Reading mutants of a nanobody against an epimerase/dehydratase

The target is an NAD-dependent epimerase/dehydratase family protein from Porphyromonas macacae.

Target sequence: MLNATTKRVLITGASGFIGGYLAEEAYKRGYEVWVAVRKNSNRSRLTQPGLHFIEIDYRSEEAVARLANEAAPTTGEPAWHYVIHNAGITKAKDAKEFVRINAEQTGRFACGLAAAAVPPELFLLMSSMGSYGPPAGAHEPLKSSQQQKPANAYGKSKLLSEREVAGSGLPYIILQPTGVYGRRPGLSPEPASHRQRF

Starting nanobody, numbered sequentially along the chain: DVQLQESGGGSVQAGGSLTLSCTASGLNGRRYILGWYRQAPGKERELIATIYHNGVTNYKDSVQGRFIITRDNTGDNTKSTVTLQMNRLKPEDTAVYYCNTEDRYTLEQTWGQGTRVTVSS

Here is the predicted structure of the unmutated complex.
């Protein structure tokens, strides 16, 4: 029998609806599925047998690289052939938190994976997920500057995350699910979210 | 504040080479993307090469394979020397070349004064 190798997929933000769907689809397609979760994450959608759980330390590129090297098999293959980065926040009380979580942590994650002994073959960034976030009426002021600040900071943070991935050195794809019609359960068609990306 | 000093411009015959140099000080190394732009007479300033803290580079298609950007972060990453080695120069490379930094989170840019490169046929 020839040398077929099971491909490994790491999915961040896997405890949410979209992340759970991605994990299920990857499992059905025969991947070895790894999911990045926080200690207290809701795991109700993560019931596939053989699922691997991991915590990612986004504090430094070096910590990410070390984790990838520790998770890698002894065969010389990467820890994960494919990484789907879905983690991020859509709400914060401080605009700097959007940049820190969505852009800075994404950048350290991607660059850390790029610095691993055997980097992933493809890094996929889930961008514009927040296009299904606050409605257009979120500009209505109760305390208008505070409300608009998180919404404006969110969009800016997603654009910065795309730039971080582009500068990481990894082969990458940036997905912006902004079309008029969506096929994903729980996603609405959002024509205002459709945008060309670099 | 980030301060930029460029050097190395001049005139050269087509097919020749030049090396531009830029010293950047006041950096927070991981935060800043360094690069070179150029502006030909009557044209918009255009990005031609960038280099990240980890050595990752990007090039405009028209200079890919001919130009080489490098970055030397001697010491503590608060000072960098960025070079642009320009090979197989063509008359259409004639421009003022600018060293540039971009803060990758605020998108604020800092520019050098520019150095003139003239390529004659």
């Amino acid at each position: 029998m020839l040398n077929a190798t099971t491909k490994r997929v790491l999915i961040t933000g896997a405890s949410g609806f979209i992340g759970g769907y991605l994990a299920e689809e990857a499992y059905k397609r025969g991947y070895e599925v790894w999911v990045a979760v926080r200690k207290n994450s809701n795991r109700s959608r993560l019931t596939q047998p053989g699922l691997h759980f991991i915590e990612i330390d986004y504090r430094s590129e070096e910590a990410v690289a070390r984790l990838a090297n520790e998770a890698a098999p002894t065969t010389g293959e990467p820890a994960w052939h494919y990484v789907i980065h879905n983690a991020g926040i859509t709400k914060a009380k401080d605009a700097k938190e959007f940049v820190r979580i969505n852009a800075e942590q994404t950048g350290r994650f991607a660059c850390g994976l790029a610095a691993a002994a055997v980097p992933p073959e493809l890094f996929l960034l889930m961008s514009s997920m927040g296009s299904y976030g606050p409605p257009a009426g979120a500009h209505e002021p109760l305390k208008s500057s505070q409300q608009q600040k998180p919404a404006n900071a969110y969009g800016k943070s997603k654009l910065l995350s795309e730039r971080e991935v582009a500068g990481s050195g990894l082969p990458y794809i940036i997905l912006q699910p902004t079309g008029v019609y969506g096929r994903r359960p729980g996603l609405s068609p959002e024509p205002a979210s459709h945008r060309q990306r670099f | 504040d980030v301060q930029l000093q460029e050097s190395g411009g001049g005139s050269v015959q087509a097919g020749g080479s030049l090396t531009l140099s830029c010293t950047a000080s006041g950096l927070n190394g991981r935060r800043y993307i360094l690069g070179w732009y150029r502006q030909a007479p009557g044209k918009e300033r255009e990005l031609i090469a960038t280099i990240y803290h980890n050595g990752v580079t990007n090039y405009k298609d028209s200079v890919q394979g001919r130009f080489i950007i490098t970055r030397d972060n001697t010491g503590d990453n608060t000072k960098s020397t960025v070079t642009l080695q320009m090979n197989r120069l063509k008359p259409e490379d004639t421009a003022v070349y600018y060293c540039n930094t971009e803060d990758r989170y605020t998108l604020e840019q800092t520019w050098g004064q520019g150095t003139r490169v003239t390529v004659s046929s």

All structures and binding effects here are computed estimates that no experiment has tested.

Would you keep an Asn58Phe swap in the binder's CDR2, or drop it? Keep it, since predicted binding improves. Asn58 has no lasting contact with the target, while the phenyl ring grazes the target's Ala166 and the binder shifts its pose. So light a touch hardly explains the gain. This mutant becomes the working design.

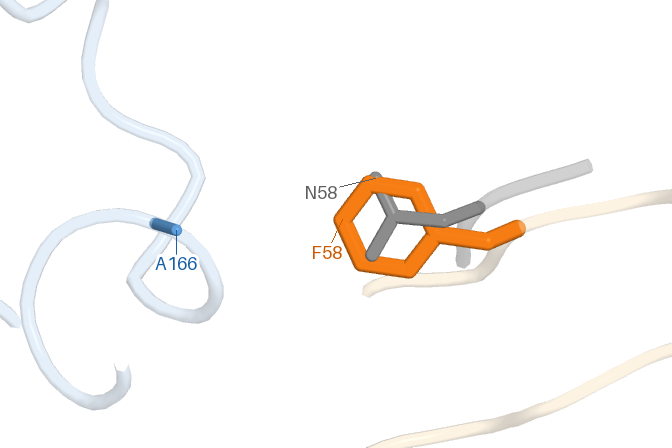
Asn58Phe near Ala166, with the old side chain gray, the new one orange and target residues blue. In every panel, a dashed line is a polar contact in that particular model; the text follows the consensus of the predictions, so the two can differ.

Imagine adding Tyr52Arg in CDR2 and Tyr105Asp in CDR3. How would affinity compare? It is predicted to be far lower, so both are dropped. The binder's Tyr52 rests on the target's Gly167, while Tyr105 covers Val99, Ala103, Glu104 and Glu164 and hydrogen-bonds to Glu164. The mutant has no reliable modeled position. An aspartate beside target glutamates is plausibly repelled, but either lost ring could matter.

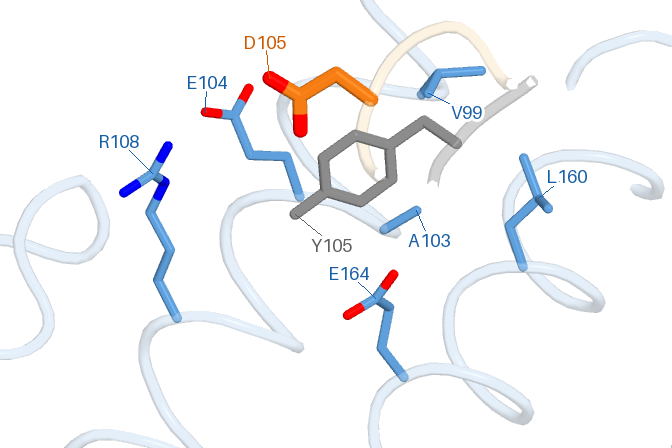
Tyr105Asp among the target's Val99, Ala103, Glu104 and Glu164.

Would Val56Ile in CDR2 with Glu102Gln in CDR3 raise or lower binding? The prediction is a steep fall, and neither stays. The binder's Val56 only brushes the target's Gly167, Ser168 and Gly169, whereas Glu102 forms a salt bridge with the target's Arg163. The mutant cannot be placed with confidence. Glutamine removes the charge that bridge needs, though the bulkier isoleucine may contribute too.

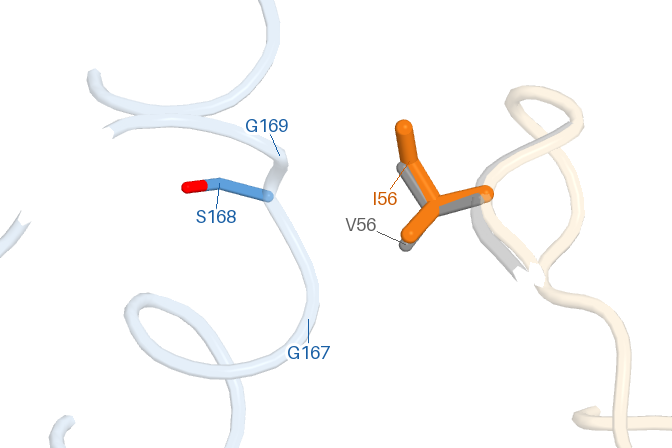
Val56Ile, laid onto the earlier pose, beside the target's Gly167, Ser168 and Gly169.

Does Thr57Pro in CDR2 together with Tyr105Phe reduce binding? No, it increases predicted binding, and both enter the working design. Neither threonine nor proline at binder position 57 holds a steady contact. Phe105 loses the hydrogen bond to the target's Glu164 but still lies against Val99, Ala103, Glu104 and Glu164 in a shifted pose. The hydroxyl therefore seems dispensable here. Proline may stiffen the loop, but neither swap can take sole credit.

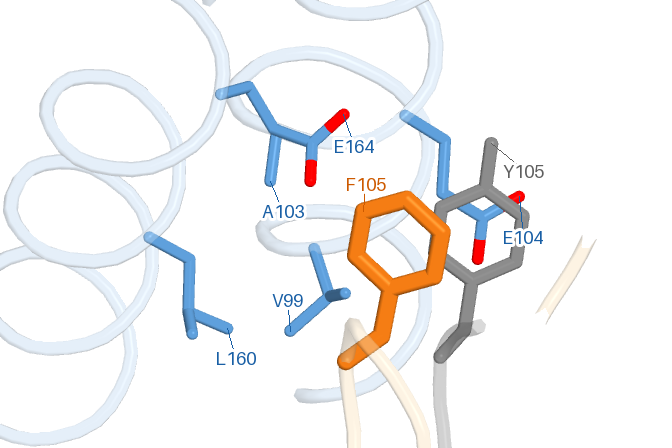
Tyr105Phe against the target's Val99, Ala103, Glu104 and Glu164.

Would you expect Leu107Trp in CDR3 to destabilize the complex? Yes, the modeled complex is much less stable, and leucine stays. The binder's Leu107 makes a hydrophobic contact with Leu160 on a target helix. With tryptophan, no dependable arrangement emerges, perhaps because the indole is too large for the space.

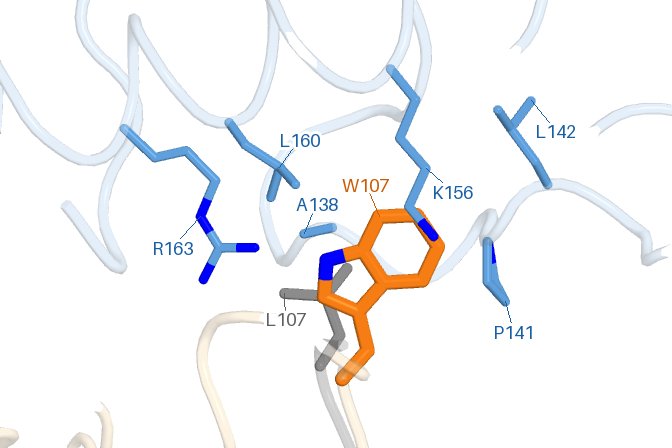
Leu107Trp, laid onto the earlier pose, near the target's Leu160 and Arg163.

Is a mutant carrying His53Phe in CDR2 and Leu107Lys worth keeping? No, predicted binding suffers badly. The binder's His53 leans on and hydrogen-bonds to the target's Glu61, and Leu107 meets Leu160. The mutant's position is uncertain. Phenylalanine cannot make that hydrogen bond, and lysine brings charge to a greasy contact, so either could be responsible.

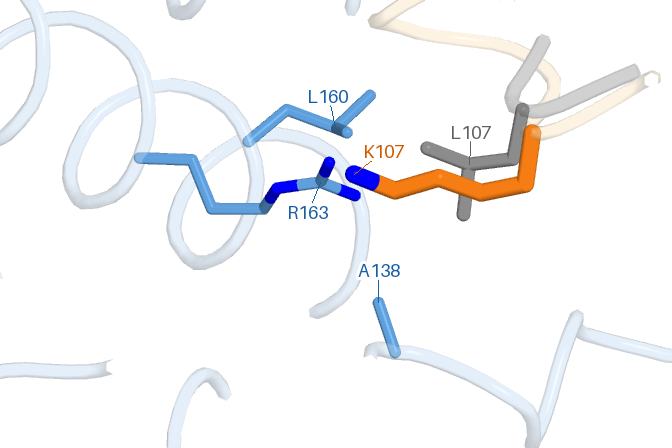
Leu107Lys, laid onto the earlier pose, near the target's Ala138, Leu160 and Arg163.

Suppose the working design changes only by Phe58Val. What happens to affinity? Computed affinity drops sharply, so phenylalanine remains. At this stage the binder's Phe58 has no steady target contact, yet the valine mutant finds no convincing pose. The contacts do not explain this result.

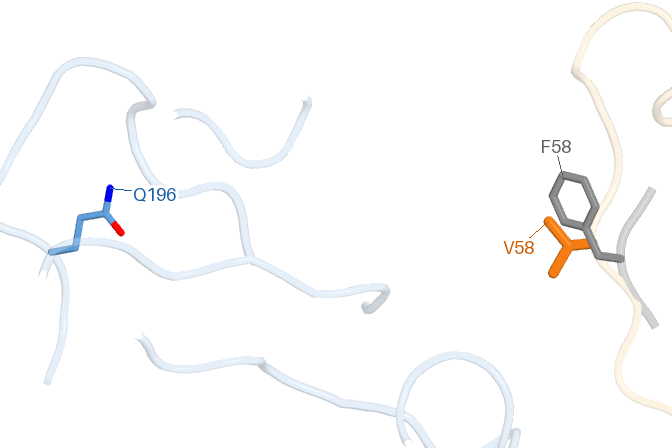
Phe58Val, shown with the target's Gln196.

Would Arg31Ala in CDR1 with Arg104Met in CDR3 move binding up or down? Far down, by prediction, and both arginines are retained. The binder's Arg31 forms a salt bridge with the target's Glu104, and the binder's Arg104 does so with Glu164. The mutant has no trustworthy placement. Removing positive charge opposite these acidic residues is a likely cause, though each swap's share is unknown.

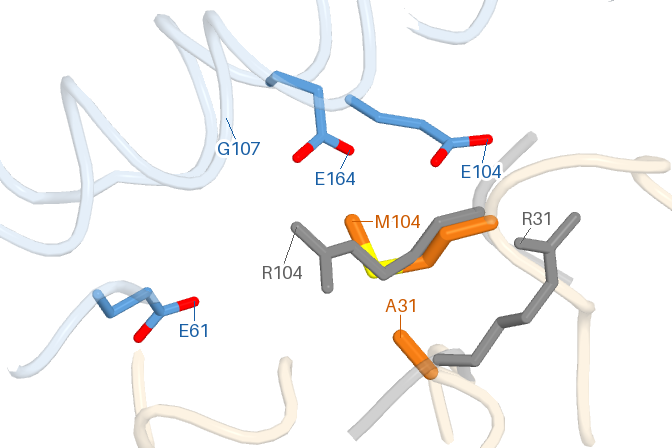
Arg31Ala and Arg104Met, laid onto the earlier pose, near the target's Glu104 and Glu164.

Does combining His53Asp and Phe105Asn weaken binding? Yes, modeled binding weakens greatly, and the pair is discarded. Asp53 loses histidine's hold on the target's Glu61, a like charge. Asn105 gives up the patch around Val99 and Ala103 and merely skims Leu160.

As the pose shifts, the binder's Arg30 loses its salt bridges to Glu61 and Glu62, its Tyr52 settles against Arg163 and Ala166, and its Asn54 trades a hydrogen bond to the backbone of Ser168 for one to Gly167. The new contacts apparently fail to make up for the losses.

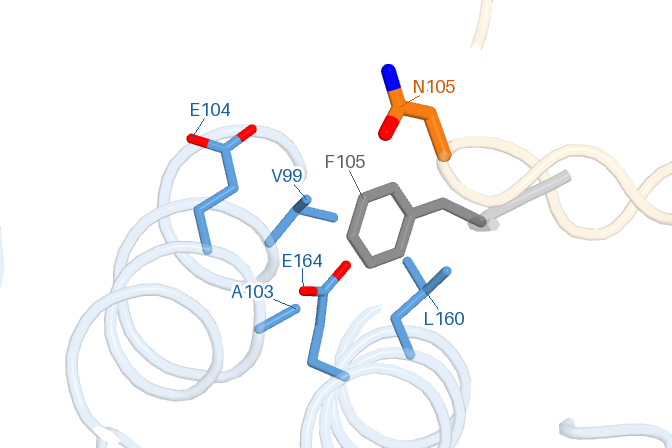
Phe105Asn with the target's Val99, Ala103, Glu104, Leu160 and Glu164.

Would Arg104Tyr and Gln109Met, both in CDR3, destabilize the complex? Yes, severely in the model, so neither is adopted. The binder's Arg104 pairs with the target's Glu164, while Gln109 has no regular partner. The mutant cannot be positioned reliably. The lost salt bridge is the more obvious suspect, but the methionine cannot be cleared.

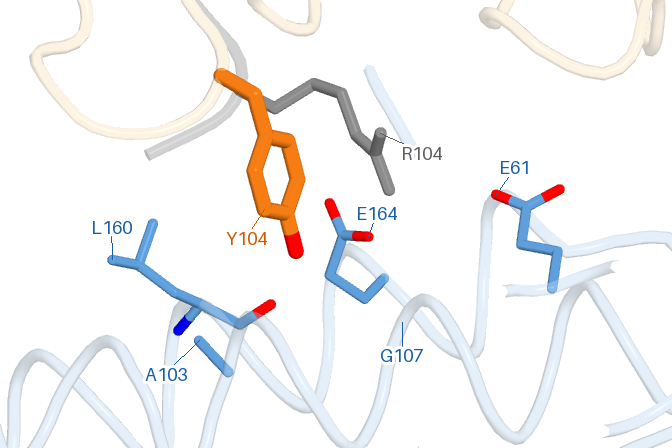
Arg104Tyr, laid onto the earlier pose, near the target's Ala103, Gly107 and Glu164.

Would you keep or drop Phe105Lys? Drop it, as predicted binding is far worse. Lysine might seem a match for the target's Glu104 and Glu164, but this mutant yields no credible pose. Phenylalanine lies against those residues and the nonpolar Val99 and Ala103, which suggests that the patch needs a broad ring more than an opposite charge.

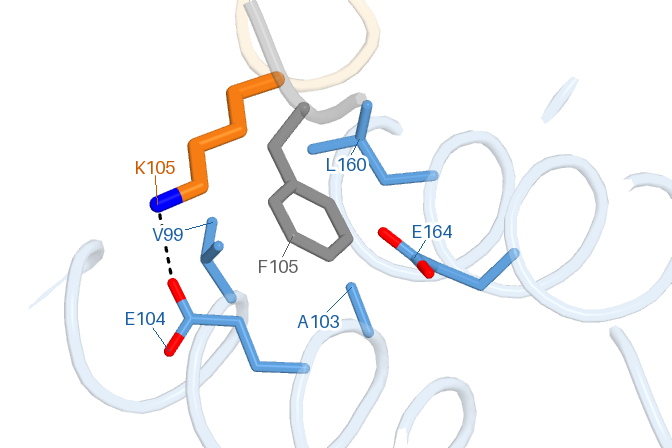
Phe105Lys by the target's Val99, Ala103, Glu104 and Glu164.

Picture the working design with only Tyr52Ala changed. How does its affinity compare? It is expected to be much lower, and the swap is rejected. The binder's Tyr52 now hydrogen-bonds to the target's Glu164 and rests on Gly167. With alanine, the placement becomes uncertain. Glycine leaves a helix surface exposed for a ring to lie on, and a methyl group probably cannot reach it.

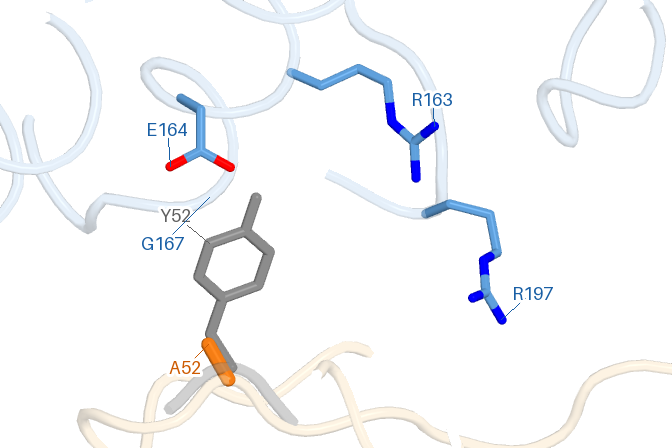
Tyr52Ala, laid onto the earlier pose, near the target's Arg163, Glu164 and Gly167.

Would Arg30Gly in CDR1 raise or lower binding? Neither, as the prediction hardly moves, and the working design keeps arginine. Glycine gives up the salt bridges to the target's Glu61 and Glu62. Meanwhile the binder's Asn54 gains a hydrogen bond to the backbone of Gly167, and Val56 settles against that same residue. These gains may compensate, or the bridges may be worth little.

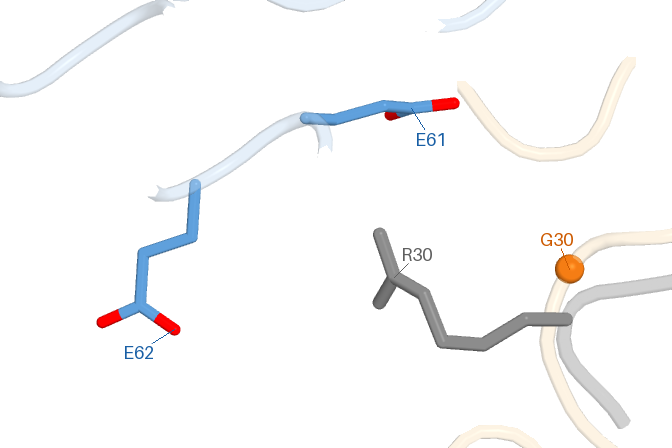
Arg30Gly near the target's Glu61 and Glu62.

Does Glu102Asp reduce binding? Yes, by a large predicted margin, so glutamate stays. The binder's Glu102 pairs with the target's Arg163, and the aspartate mutant has no secure pose. Aspartate keeps the charge but is one methylene shorter, which suggests that this salt bridge depends on reach.

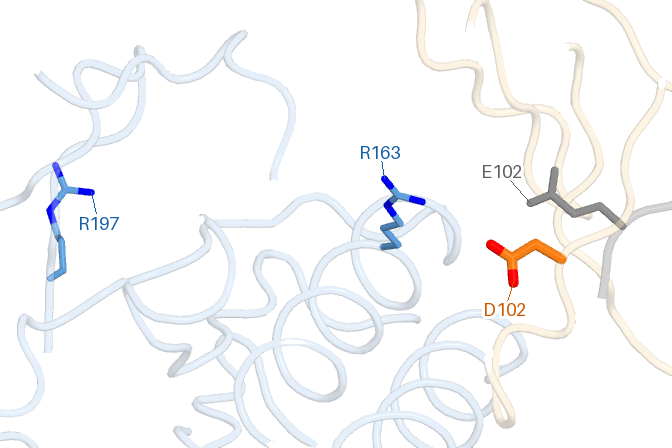
Glu102Asp near the target's Arg163 and Arg197.

Would you expect Tyr52Trp to destabilize the complex? No, the complex is predicted to be much more stable, and this mutant becomes the working design. Tryptophan loses tyrosine's hydrogen bond to the target's Glu164 but spreads across Leu142, Arg163, Glu164 and Gly167. The pose shifts, and the binder's Phe58 also comes to rest on Gly167. Broader aromatic coverage seems to outweigh the hydrogen bond, which fits the loss seen with alanine.

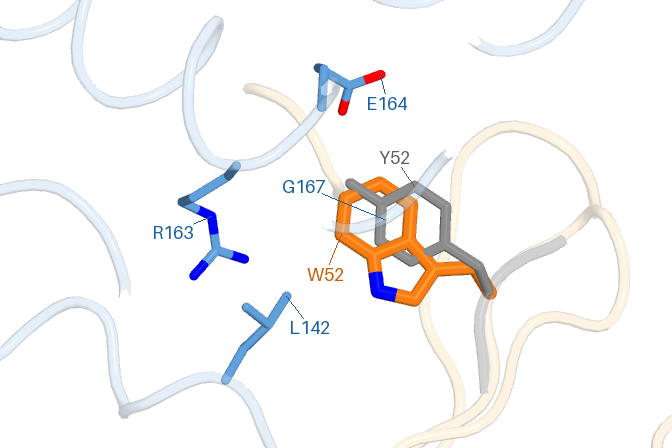
Tyr52Trp, with the old binder laid onto the new pose, against the target's Leu142, Arg163, Glu164 and Gly167.

Would you keep Asn54His in CDR2? It makes little difference to predicted binding, and asparagine stays. Histidine preserves the hydrogen bond to the backbone of the target's Ser168 and adds packing against Cys111 and Ser168. The pose shifts, however, and the binder's framework residue Leu47 loses touch with the target's Pro141. Gain and loss may cancel.

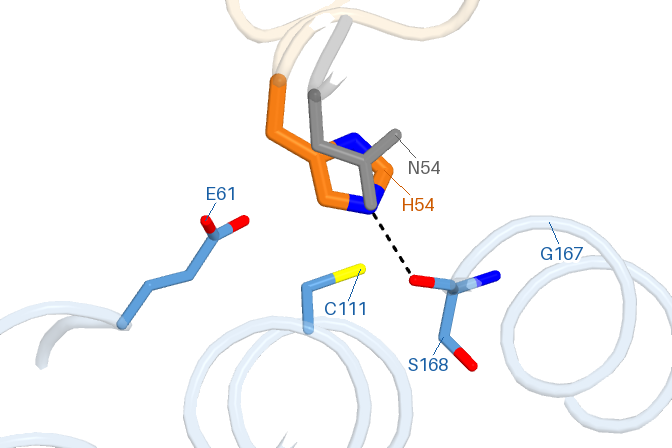
Asn54His near the target's Cys111, Gly167 and Ser168.

Imagine a mutant differing only by Arg104Lys. How would its affinity compare? The computed affinity is far lower, so arginine remains. Lysine still forms the salt bridge with the target's Glu164, although the binder's Leu47 slips off Pro141. These contacts only partly explain so large a loss. Arginine's flat guanidinium group may hold a geometry that lysine cannot.

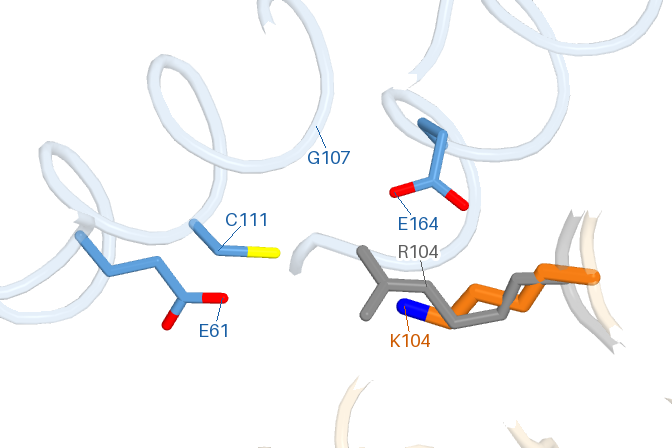
Arg104Lys near the target's Glu61, Gly107, Cys111 and Glu164.

The best design overall carries Tyr52Trp, Thr57Pro, Asn58Phe and Tyr105Phe. It has a confidently modeled interface and is predicted to bind far better than the starting nanobody.

Final sequence: DVQLQESGGGSVQAGGSLTLSCTASGLNGRRYILGWYRQAPGKERELIATIWHNGVPFYKDSVQGRFIITRDNTGDNTKSTVTLQMNRLKPEDTAVYYCNTEDRFTLEQTWGQGTRVTVSS

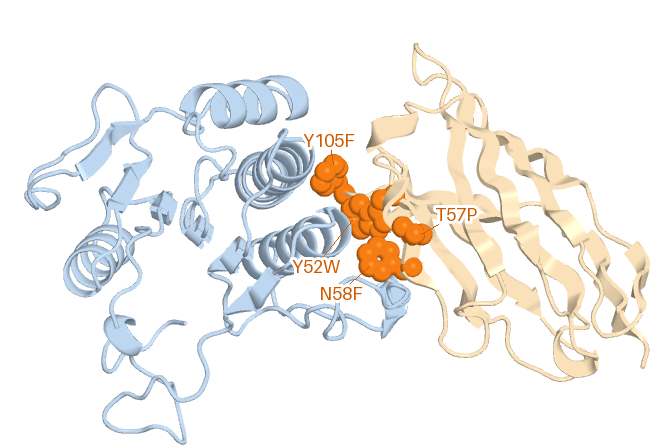
The final complex, with the target pale blue, the binder pale orange and the changed side chains as orange spheres.

What does this target want from a binder? The predictions favor aromatic rings over its helices and neighboring loop. The clearest case is the binder's Trp52, across the target's Leu142, Arg163, Glu164 and Gly167. Phe58 ends up against His139, Glu140, Pro141 and Gly167, and Phe105 covers Val99, Ala103, Glu104 and Glu164. The favored proline at binder position 57 arrived with Phe105, so its own value is unknown.

The predictions also favor exact charged partners: the binder's Glu102 for the target's Arg163, and its Arg104 for Glu164. A moderate hydrophobic side chain, Leu107, suits the target's Leu160. His53 is worth retaining opposite Glu61, though it was only changed alongside other residues. Binder positions 30 and 54 look more forgiving, accepting glycine and histidine respectively.

The models argue against shrinking the rings to alanine at 52 or valine at 58, putting charge at 105, or enlarging 107 to tryptophan. Even aspartate at 102 or lysine at 104 is predicted to cost a great deal, so length and shape appear to matter alongside charge.